# A nanobody against the ribonuclease VapC

Target, ribonuclease VapC from Nevskiaceae (possibly a single domain of the protein): MKYLLDSNIVVAAIKGRLPVAVRLSSMRPGDIAVPIIAKMEAEMALRADTRAQNRYGKLLREFFANVRVLDFGAAEAQHAITLGGYQRQGGGAPMDNYNLLVAATALAHQLVLVTDDTLAFADVPGLDVENWLRAAV

Starting binder, a nanobody of 114 residues: QVQLQESGGGLVQAGGSLRLSCAASGSIGTIIWAGWYRQAPGKQREFVAISTVDGPEYAGSVKGRFTISRDNAKNTVYLQMNSLEPEDTAVYYCNVLRAVRSYWGQGTQVTVSA

Structure prediction before any mutation:
């Protein structure tokens, strides 16, 4: 495993957004993981929109059935506690709760976080971040 | 598991047309995207066209001349190539993304003579 995909990258992949599609076409399936928080977020967004559920629902289910989904357990929680403490002490910009849990998952597994929202993670110590939506095609 | 077999390549004069086919083993209806790349001698592989749930996308160099389509009942992806130019000479590869797994065909040669 090398990369952890945020929910916005999973959605871009399902839609076949060209920069993400090209990057995925060059990778092995074992290189990719998704945090359960990003799976939850993507599926919640689909349920809020009947047109999106009809258009993307089957593709999203197939995607999650064939990718490693990383659970959020005690090791991830410890990283979230440490990061949250760092931020409460004035370290870096505040994060929303979902982003905090996604960052903690990436840190616990030593993965590169792939997201379109790179600014939300810019101040996380020890986290490598890439944006595949802005890569050259 | 998906296996891909390209066909329809060959030699054609400039201004001519070819239709490439890519037959997939397995259902392409659950495929995130299916597409075509090409590689000319001495060059890097480059994107040509993709078919996604939101419609087709094309490289700028082929837009308006090439049309991608798919027939899910036949598990087949097509590339209609019109107004061919010598610069379109390359090996054309079918590529399919099913979930997170990417599959490649062996390639089919397209040669456009002046």
């Amino acid at each position: 495993m090398k990369y952890l995909l945020d929910s916005n990258i999973v959605v871009a992949a399902i839609k076949g957004r060209l920069p993400v599609a090209v990057r995925l076409s060059s990778m092995r399936p074992g290189d990719i993981a998704v945090p359960i928080i990003a799976k939850m977020e993507a599926e919640m967004a689909l349920r809020a929109d009947t047109r999106a559920q009809n258009r993307y629902g089957k593709l999203l289910r197939e995607f999650f059935a064939n990718v490693r989904v990383l659970d959020f357990g005690a090791a991830e929680a410890q990283h979230a506690i440490t990061l949250g403490g760092y931020q409460r002490q004035g370290g870096g910009a505040p994060m929303d709760n979902y982003n905090l849990l996604v960052a903690a998952t990436a840190l616990a597994h030593q993965l590169v976080l792939v997201t379109d929202d790179t600014l939300a993670f810019a101040d996380v110590p020890g986290l490598d971040v890439e944006n595949w939506l802005r890569a050259a095609v | 598991q998906v296996q891909l077999q390209e066909s329809g390549g060959g030699l054609v004069q400039a201004g001519g047309s070819l239709r490439l086919s890519c037959a997939a083993s397995g259902s392409i209806g659950t495929i995130i995207w299916a597409g075509w790349y090409r590689q000319a001698p001495g060059k890097q592989r480059e994107f040509v066209a993709i078919s996604t749930v939101d419609g087709p996308e094309y490289a700028g160099s082929v837009k308006g001349r090439f049309t991608i389509s798919r027939d899910n009942a036949k598990n087949t992806v097509y590339l209609q190539m019109n107004s061919l130019e010598p610069e379109d000479t390359a090996v054309y590869y079918c590529n399919v993304l099913r979930a997170v797994r990417s599959y490649w065909g062996q390639g089919t040669q397209v040669t456009v003579s002046a």

The site was largely helical. One stretch of the target, from A13 to S25, offered nonpolar side chains such as I14, L18, A21 and L24. A second, from R55 to N66, mixed the charges of R55 and E62 with the hydrophobic Y56, L59 and F63. Loop residues, including G16, P29 and V67, completed the surface.

The nanobody met this site with all three complementarity-determining regions (CDRs) and part of its framework. Numbering is sequential along each chain and follows no antibody scheme. Every structure and outcome described here was computed, and none was measured. Each variant was compared with the reference, the best design up to that point, which at first was the starting nanobody.

## 1. D54G

The change D54G, in CDR2, was predicted to destabilize the complex. In the reference, D54 formed a salt bridge with target R55 and both hydrogen-bonded to and packed against target Y56. Glycine has no side chain to supply these interactions, and it loosens the backbone. The variant could not be placed reliably on the target, which suggested that the aspartate helped to anchor CDR2.

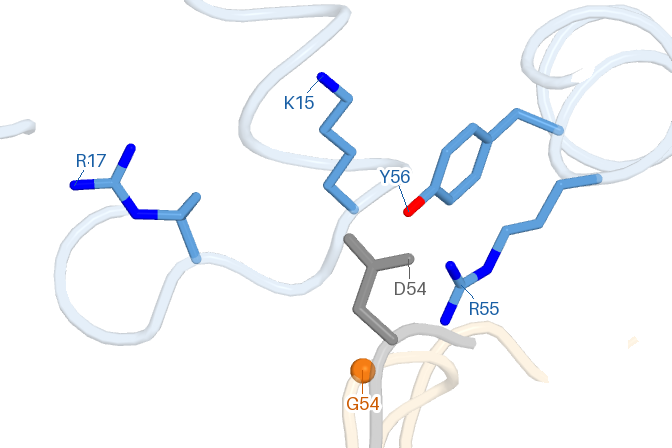
D54G beside target R55 and Y56, with the old side chain in gray, the new one in orange and target residues in blue. Dashes in these pictures mark polar contacts in a single prediction; only those that persist from model to model count as bonds in the text.

## 2. W33M and D54W

With W33M in CDR1 and D54W in CDR2, computed binding went down. The binder's W33 had rested on target A21 and S25, and methionine replaced its flat ring with a narrow, flexible chain. Tryptophan at position 54 offered bulk but no charge to pair with target R55. No dependable binding geometry emerged, and either change could have been responsible.

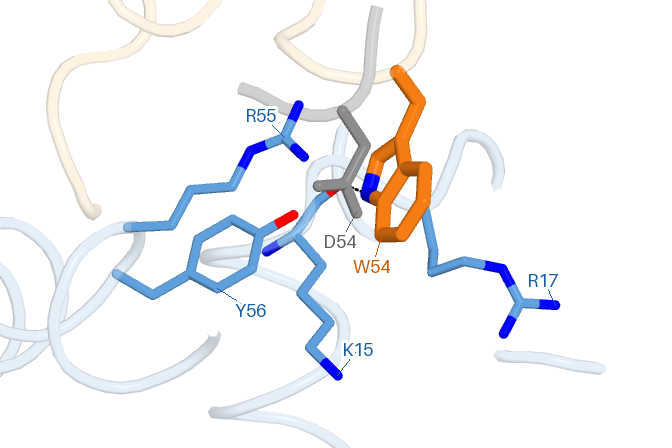
D54W with target K15, R17, R55 and Y56.

## 3. A99Q

The CDR3 change A99Q left computed binding about where it had been. Alanine had packed against target E62 and N66, whereas glutamine touched only N66. Elsewhere, the binder's W33 gained contact with target G16. The longer polar side chain seemed to fit without finding a hydrogen-bonding partner, and the reference was retained.

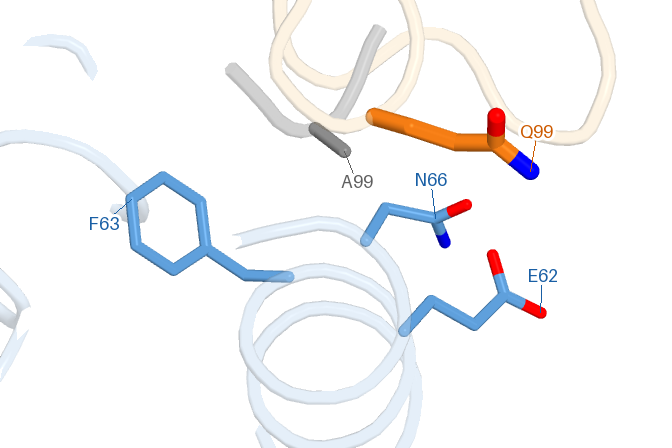
A99Q near target E62, F63 and N66.

## 4. A99S

A99S was computed to be essentially neutral. Serine hydrogen-bonded to the backbone of target F63 and packed against F63 and N66, giving up alanine's contact with E62. The binder's V100 also reached the target's I32. A hydroxyl must shed water to bond at an interface, which may explain why the new bond brought no net gain. The change was not kept.

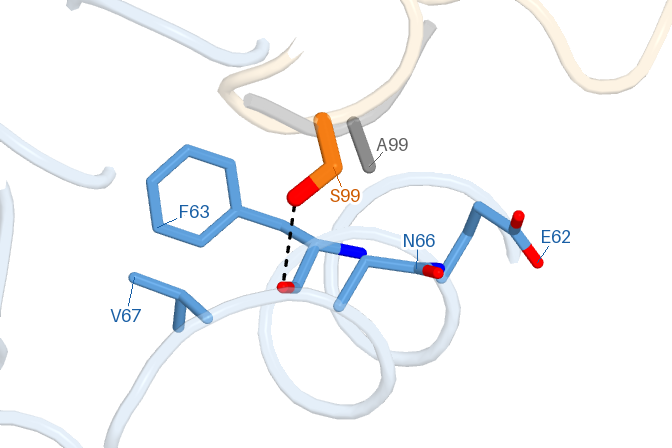
A99S among target E62, F63, N66 and V67.

## 5. I32R and R98T

The variant combining I32R in CDR1 with R98T in CDR3 was predicted to bind far worse. The binder's I32 had made a hydrophobic contact with target I14, and its R98 had formed a salt bridge with target E62. The pair thus put a charge at a nonpolar contact while removing another from an ion pair. Both were plausible liabilities, but the modelled complex was too uncertain to separate them.

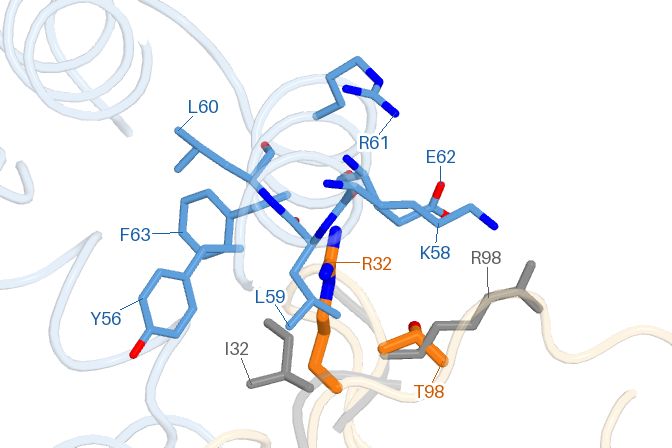
I32R and R98T, with the variant laid onto the earlier design's pose, near target Y56, L59, E62 and F63.

## 6. L97K and A99L

Two changes in CDR3, L97K and A99L, were together computed to be strongly unfavorable. The binder's L97 had lain against target L24, a poor neighbor for a charged lysine. Leucine at position 99 added branched bulk where alanine had met target E62 and N66. A buried charge or crowding could have caused the loss, although no trustworthy structure was available to show either.

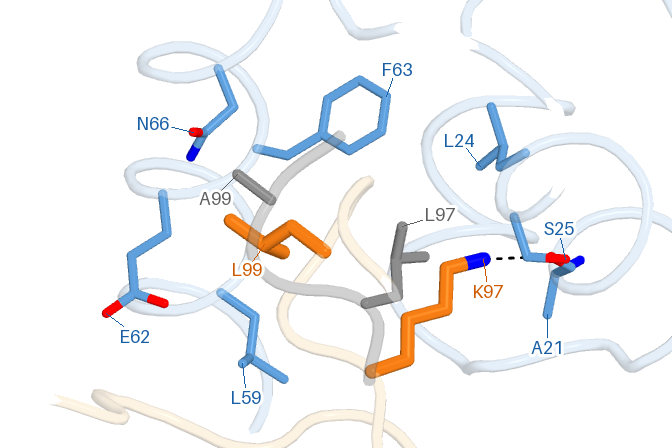
L97K and A99L with target L24, S25, E62, F63 and N66.

## 7. T30S and V100A

Computed binding went up sharply with T30S in CDR1 and V100A in CDR3. Threonine had only grazed target L59 and E62, and serine grazed E62 alone. Alanine kept valine's packing against target F63, N66 and V67 but no longer reached P29.

Neighboring contacts shifted too. The binder's I32 gained packing against target L59 and F63, while its W33 exchanged target S25 for G16. Smaller side chains may have let the loops settle more snugly onto the hydrophobic surface, though neither change was tested alone. Both were carried forward in the new reference.

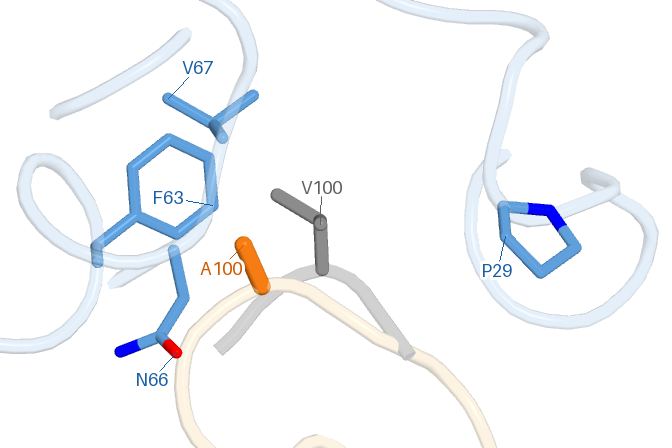
V100A with target P29, F63, N66 and V67.

## 8. L97V

L97V was predicted to destabilize the complex severely. In the new reference, leucine made only glancing contact with target A13 and L24, and the shorter valine merely brushed S25.

The binder's I32 lost target L59, its T52 lost target K15, and its W33 lost a hydrogen bond to the backbone of target A13, although it now packed on that residue. A hydrogen bond from binder N95 to target S25 and contact between binder A99 and target E62 did not compensate. Position 97 apparently needed enough nonpolar reach to keep the surrounding interface seated.

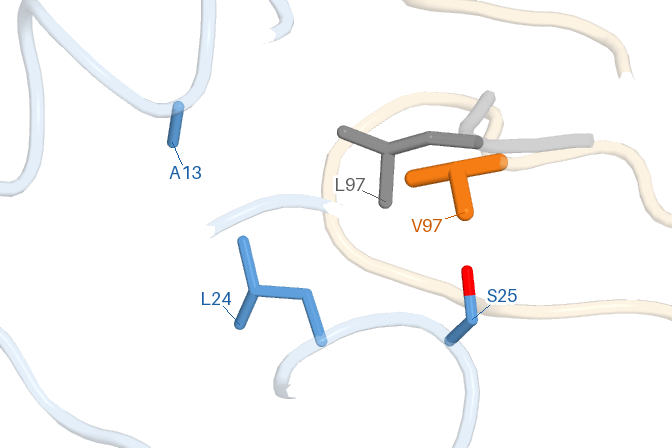
L97V near target A13, L24 and S25.

## 9. L97R

The L97R variant was predicted to bind far worse than the reference. Arginine had ample length, but it brought a charge to the place where leucine had skimmed target A13 and L24. Its position in the complex remained unresolved. Together with the lysine and valine variants, this suggested that both size and nonpolar character mattered here.

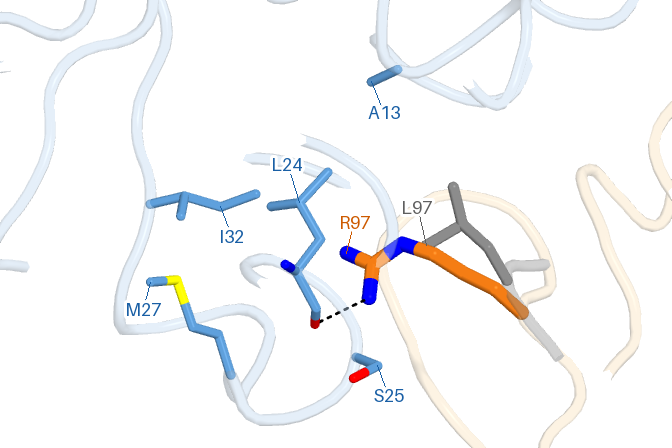
L97R with target A13, L24, S25 and M27.

## 10. R101W

R101W, in CDR3, made no appreciable difference to computed binding. Arginine had packed against target P29 alone. Tryptophan spread across the target's R28, P29, G30 and I32 and hydrogen-bonded to the backbone of target N66.

Meanwhile, the binder's I32 lost target F63, and its S102 gave up packing on target S25 while gaining a hydrogen bond to the backbone of target L24. Gains along the target loop may have been offset by these losses, and the reference stood.

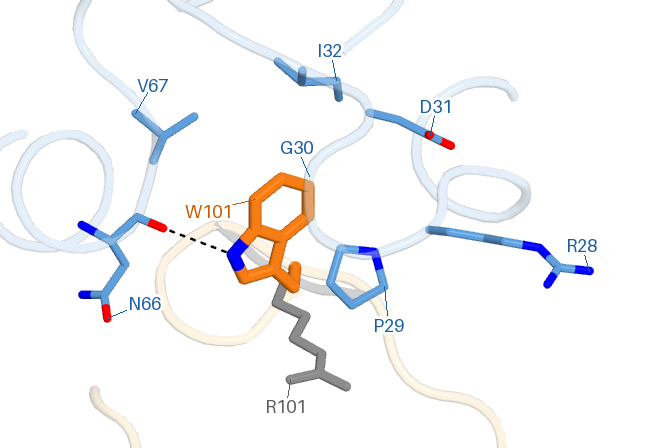
R101W against the target's R28, P29, G30, I32 and N66.

## 11. A99Y and S102R

The CDR3 pair A99Y and S102R drove computed binding steeply down. Two small residues, one resting on target N66 and the other on target S25, had both become large. Crowding was a reasonable explanation, but the variant had no well-defined placement from which to judge either side chain.

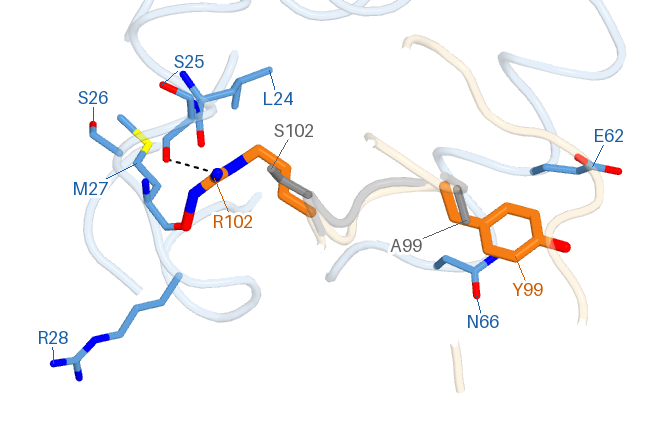
A99Y and S102R with target S25, M27, E62 and N66.

## 12. S102R

On its own, S102R was computed to be highly unfavorable. Arginine retained serine's packing on target S25, extended to M27 and hydrogen-bonded to the M27 backbone. The binder's N95 gained a hydrogen bond to target S25, while its R101 lost target P29.

These contacts did not readily explain so large a loss, though the long side chain may have displaced CDR3. Because S102R sufficed to do the damage, the preceding variant said little about tyrosine at position 99.

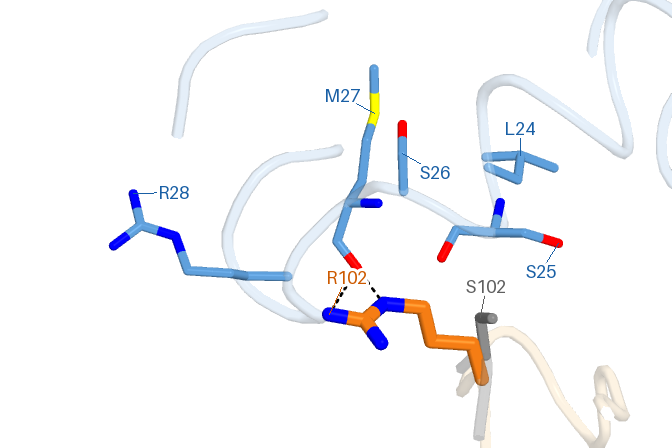
S102R beside target L24, S25, S26 and M27.

## 13. S30T and D54Y

S30T and D54Y together were predicted to destabilize the complex greatly. The first restored the original threonine where serine had lightly touched target E62. The second replaced the aspartate that engaged target R55 and Y56 with a ring unable to form a salt bridge. No convincing arrangement was found. The result agreed with the other replacements of D54, although the threonine may have contributed.

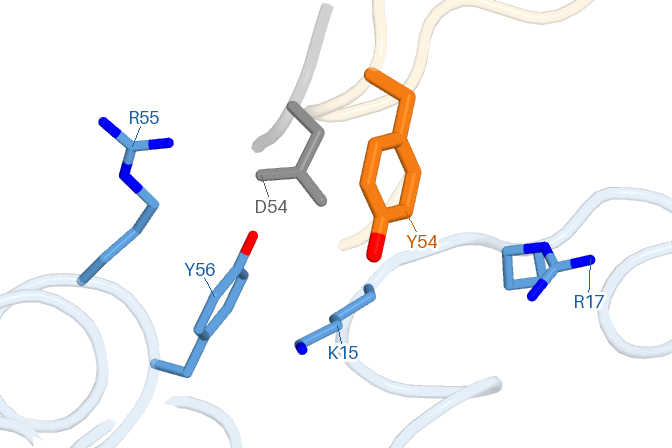
D54Y near target K15, R17, R55 and Y56.

## 14. A100E and S102L

The variant bearing A100E and S102L was predicted to bind worse. Glutamate touched the same target residues as alanine, F63, N66 and V67, but brought a charge to a largely nonpolar patch. Leucine kept serine's contact with target S25 and added L24. Framework residues Y37 and N95 gained hydrogen bonds to target S25, while the binder's I32 lost target F63. The loss could have reflected the unpaired charge, the added bulk or both.

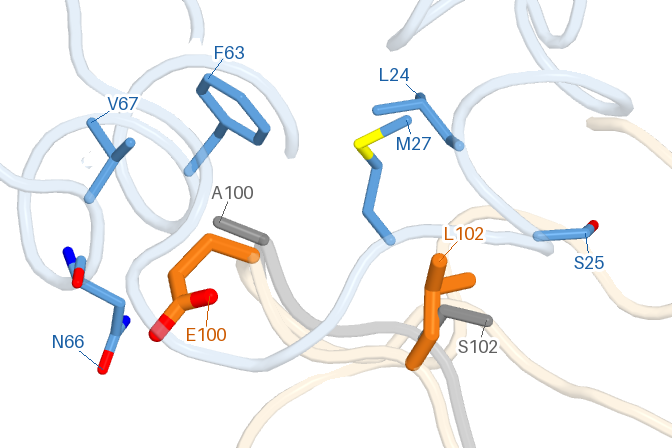
A100E and S102L with target L24, S25, F63, N66 and V67.

## 15. L97F

L97F was predicted to stabilize the complex. Where leucine had scarcely reached target A13 and L24, phenylalanine packed against both L24 and F63. The binder's W33 regained target S25, and its T52 lost target K15. The ring probably filled space between the two helical stretches, supplying the reach that valine lacked without the charge of lysine or arginine. This variant became the reference.

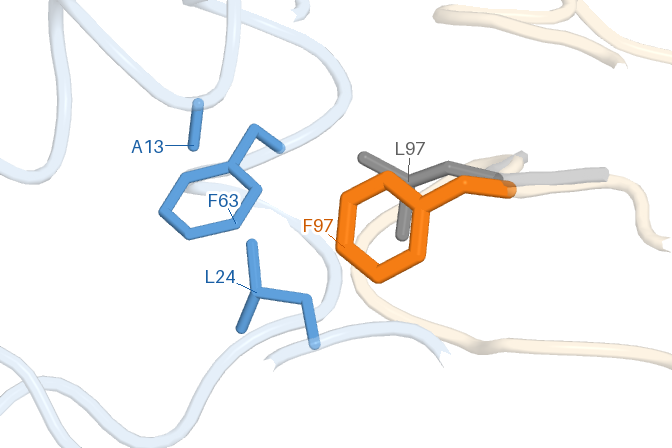
L97F with target A13, L24 and F63.

## The resulting design

The best design overall carried T30S, L97F and V100A: QVQLQESGGGLVQAGGSLRLSCAASGSIGSIIWAGWYRQAPGKQREFVAISTVDGPEYAGSVKGRFTISRDNAKNTVYLQMNSLEPEDTAVYYCNVFRAARSYWGQGTQVTVSA

It was predicted to bind far better than the starting nanobody, and its interface was modelled with confidence. In this model, the binder's S30 hydrogen-bonded to target E62, while the initial salt bridge from binder R98 to that glutamate no longer appeared.

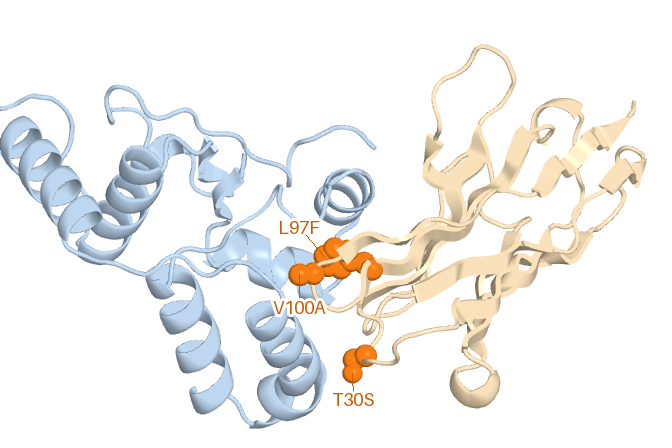
The whole final complex, with the target in pale blue, the binder in pale orange and the side chains that differ from the start as orange spheres.

## What this target wants from a binder

The predictions favored a hydrophobic center, with the binder's F97 against target L24 and F63, its I32 against target I14 and F63, and its W33 along the stretch from target A13 to S25. Polar anchors accompanied it: binder D54 engaged target R55 and Y56, and binder S102 and W104 bonded to the backbone of target S25. Framework F47 covered target L18.

Small side chains were favored at binder positions 30 and 100, tested as a pair, and at 102. Position 99 tolerated serine or glutamine, and position 101 tryptophan, without predicted benefit. The predictions argued against replacing D54, shortening or charging position 97, and enlarging position 102. They favored filling the nonpolar space beside target L24 and F63, whereas extra contacts elsewhere were no guarantee of better computed binding.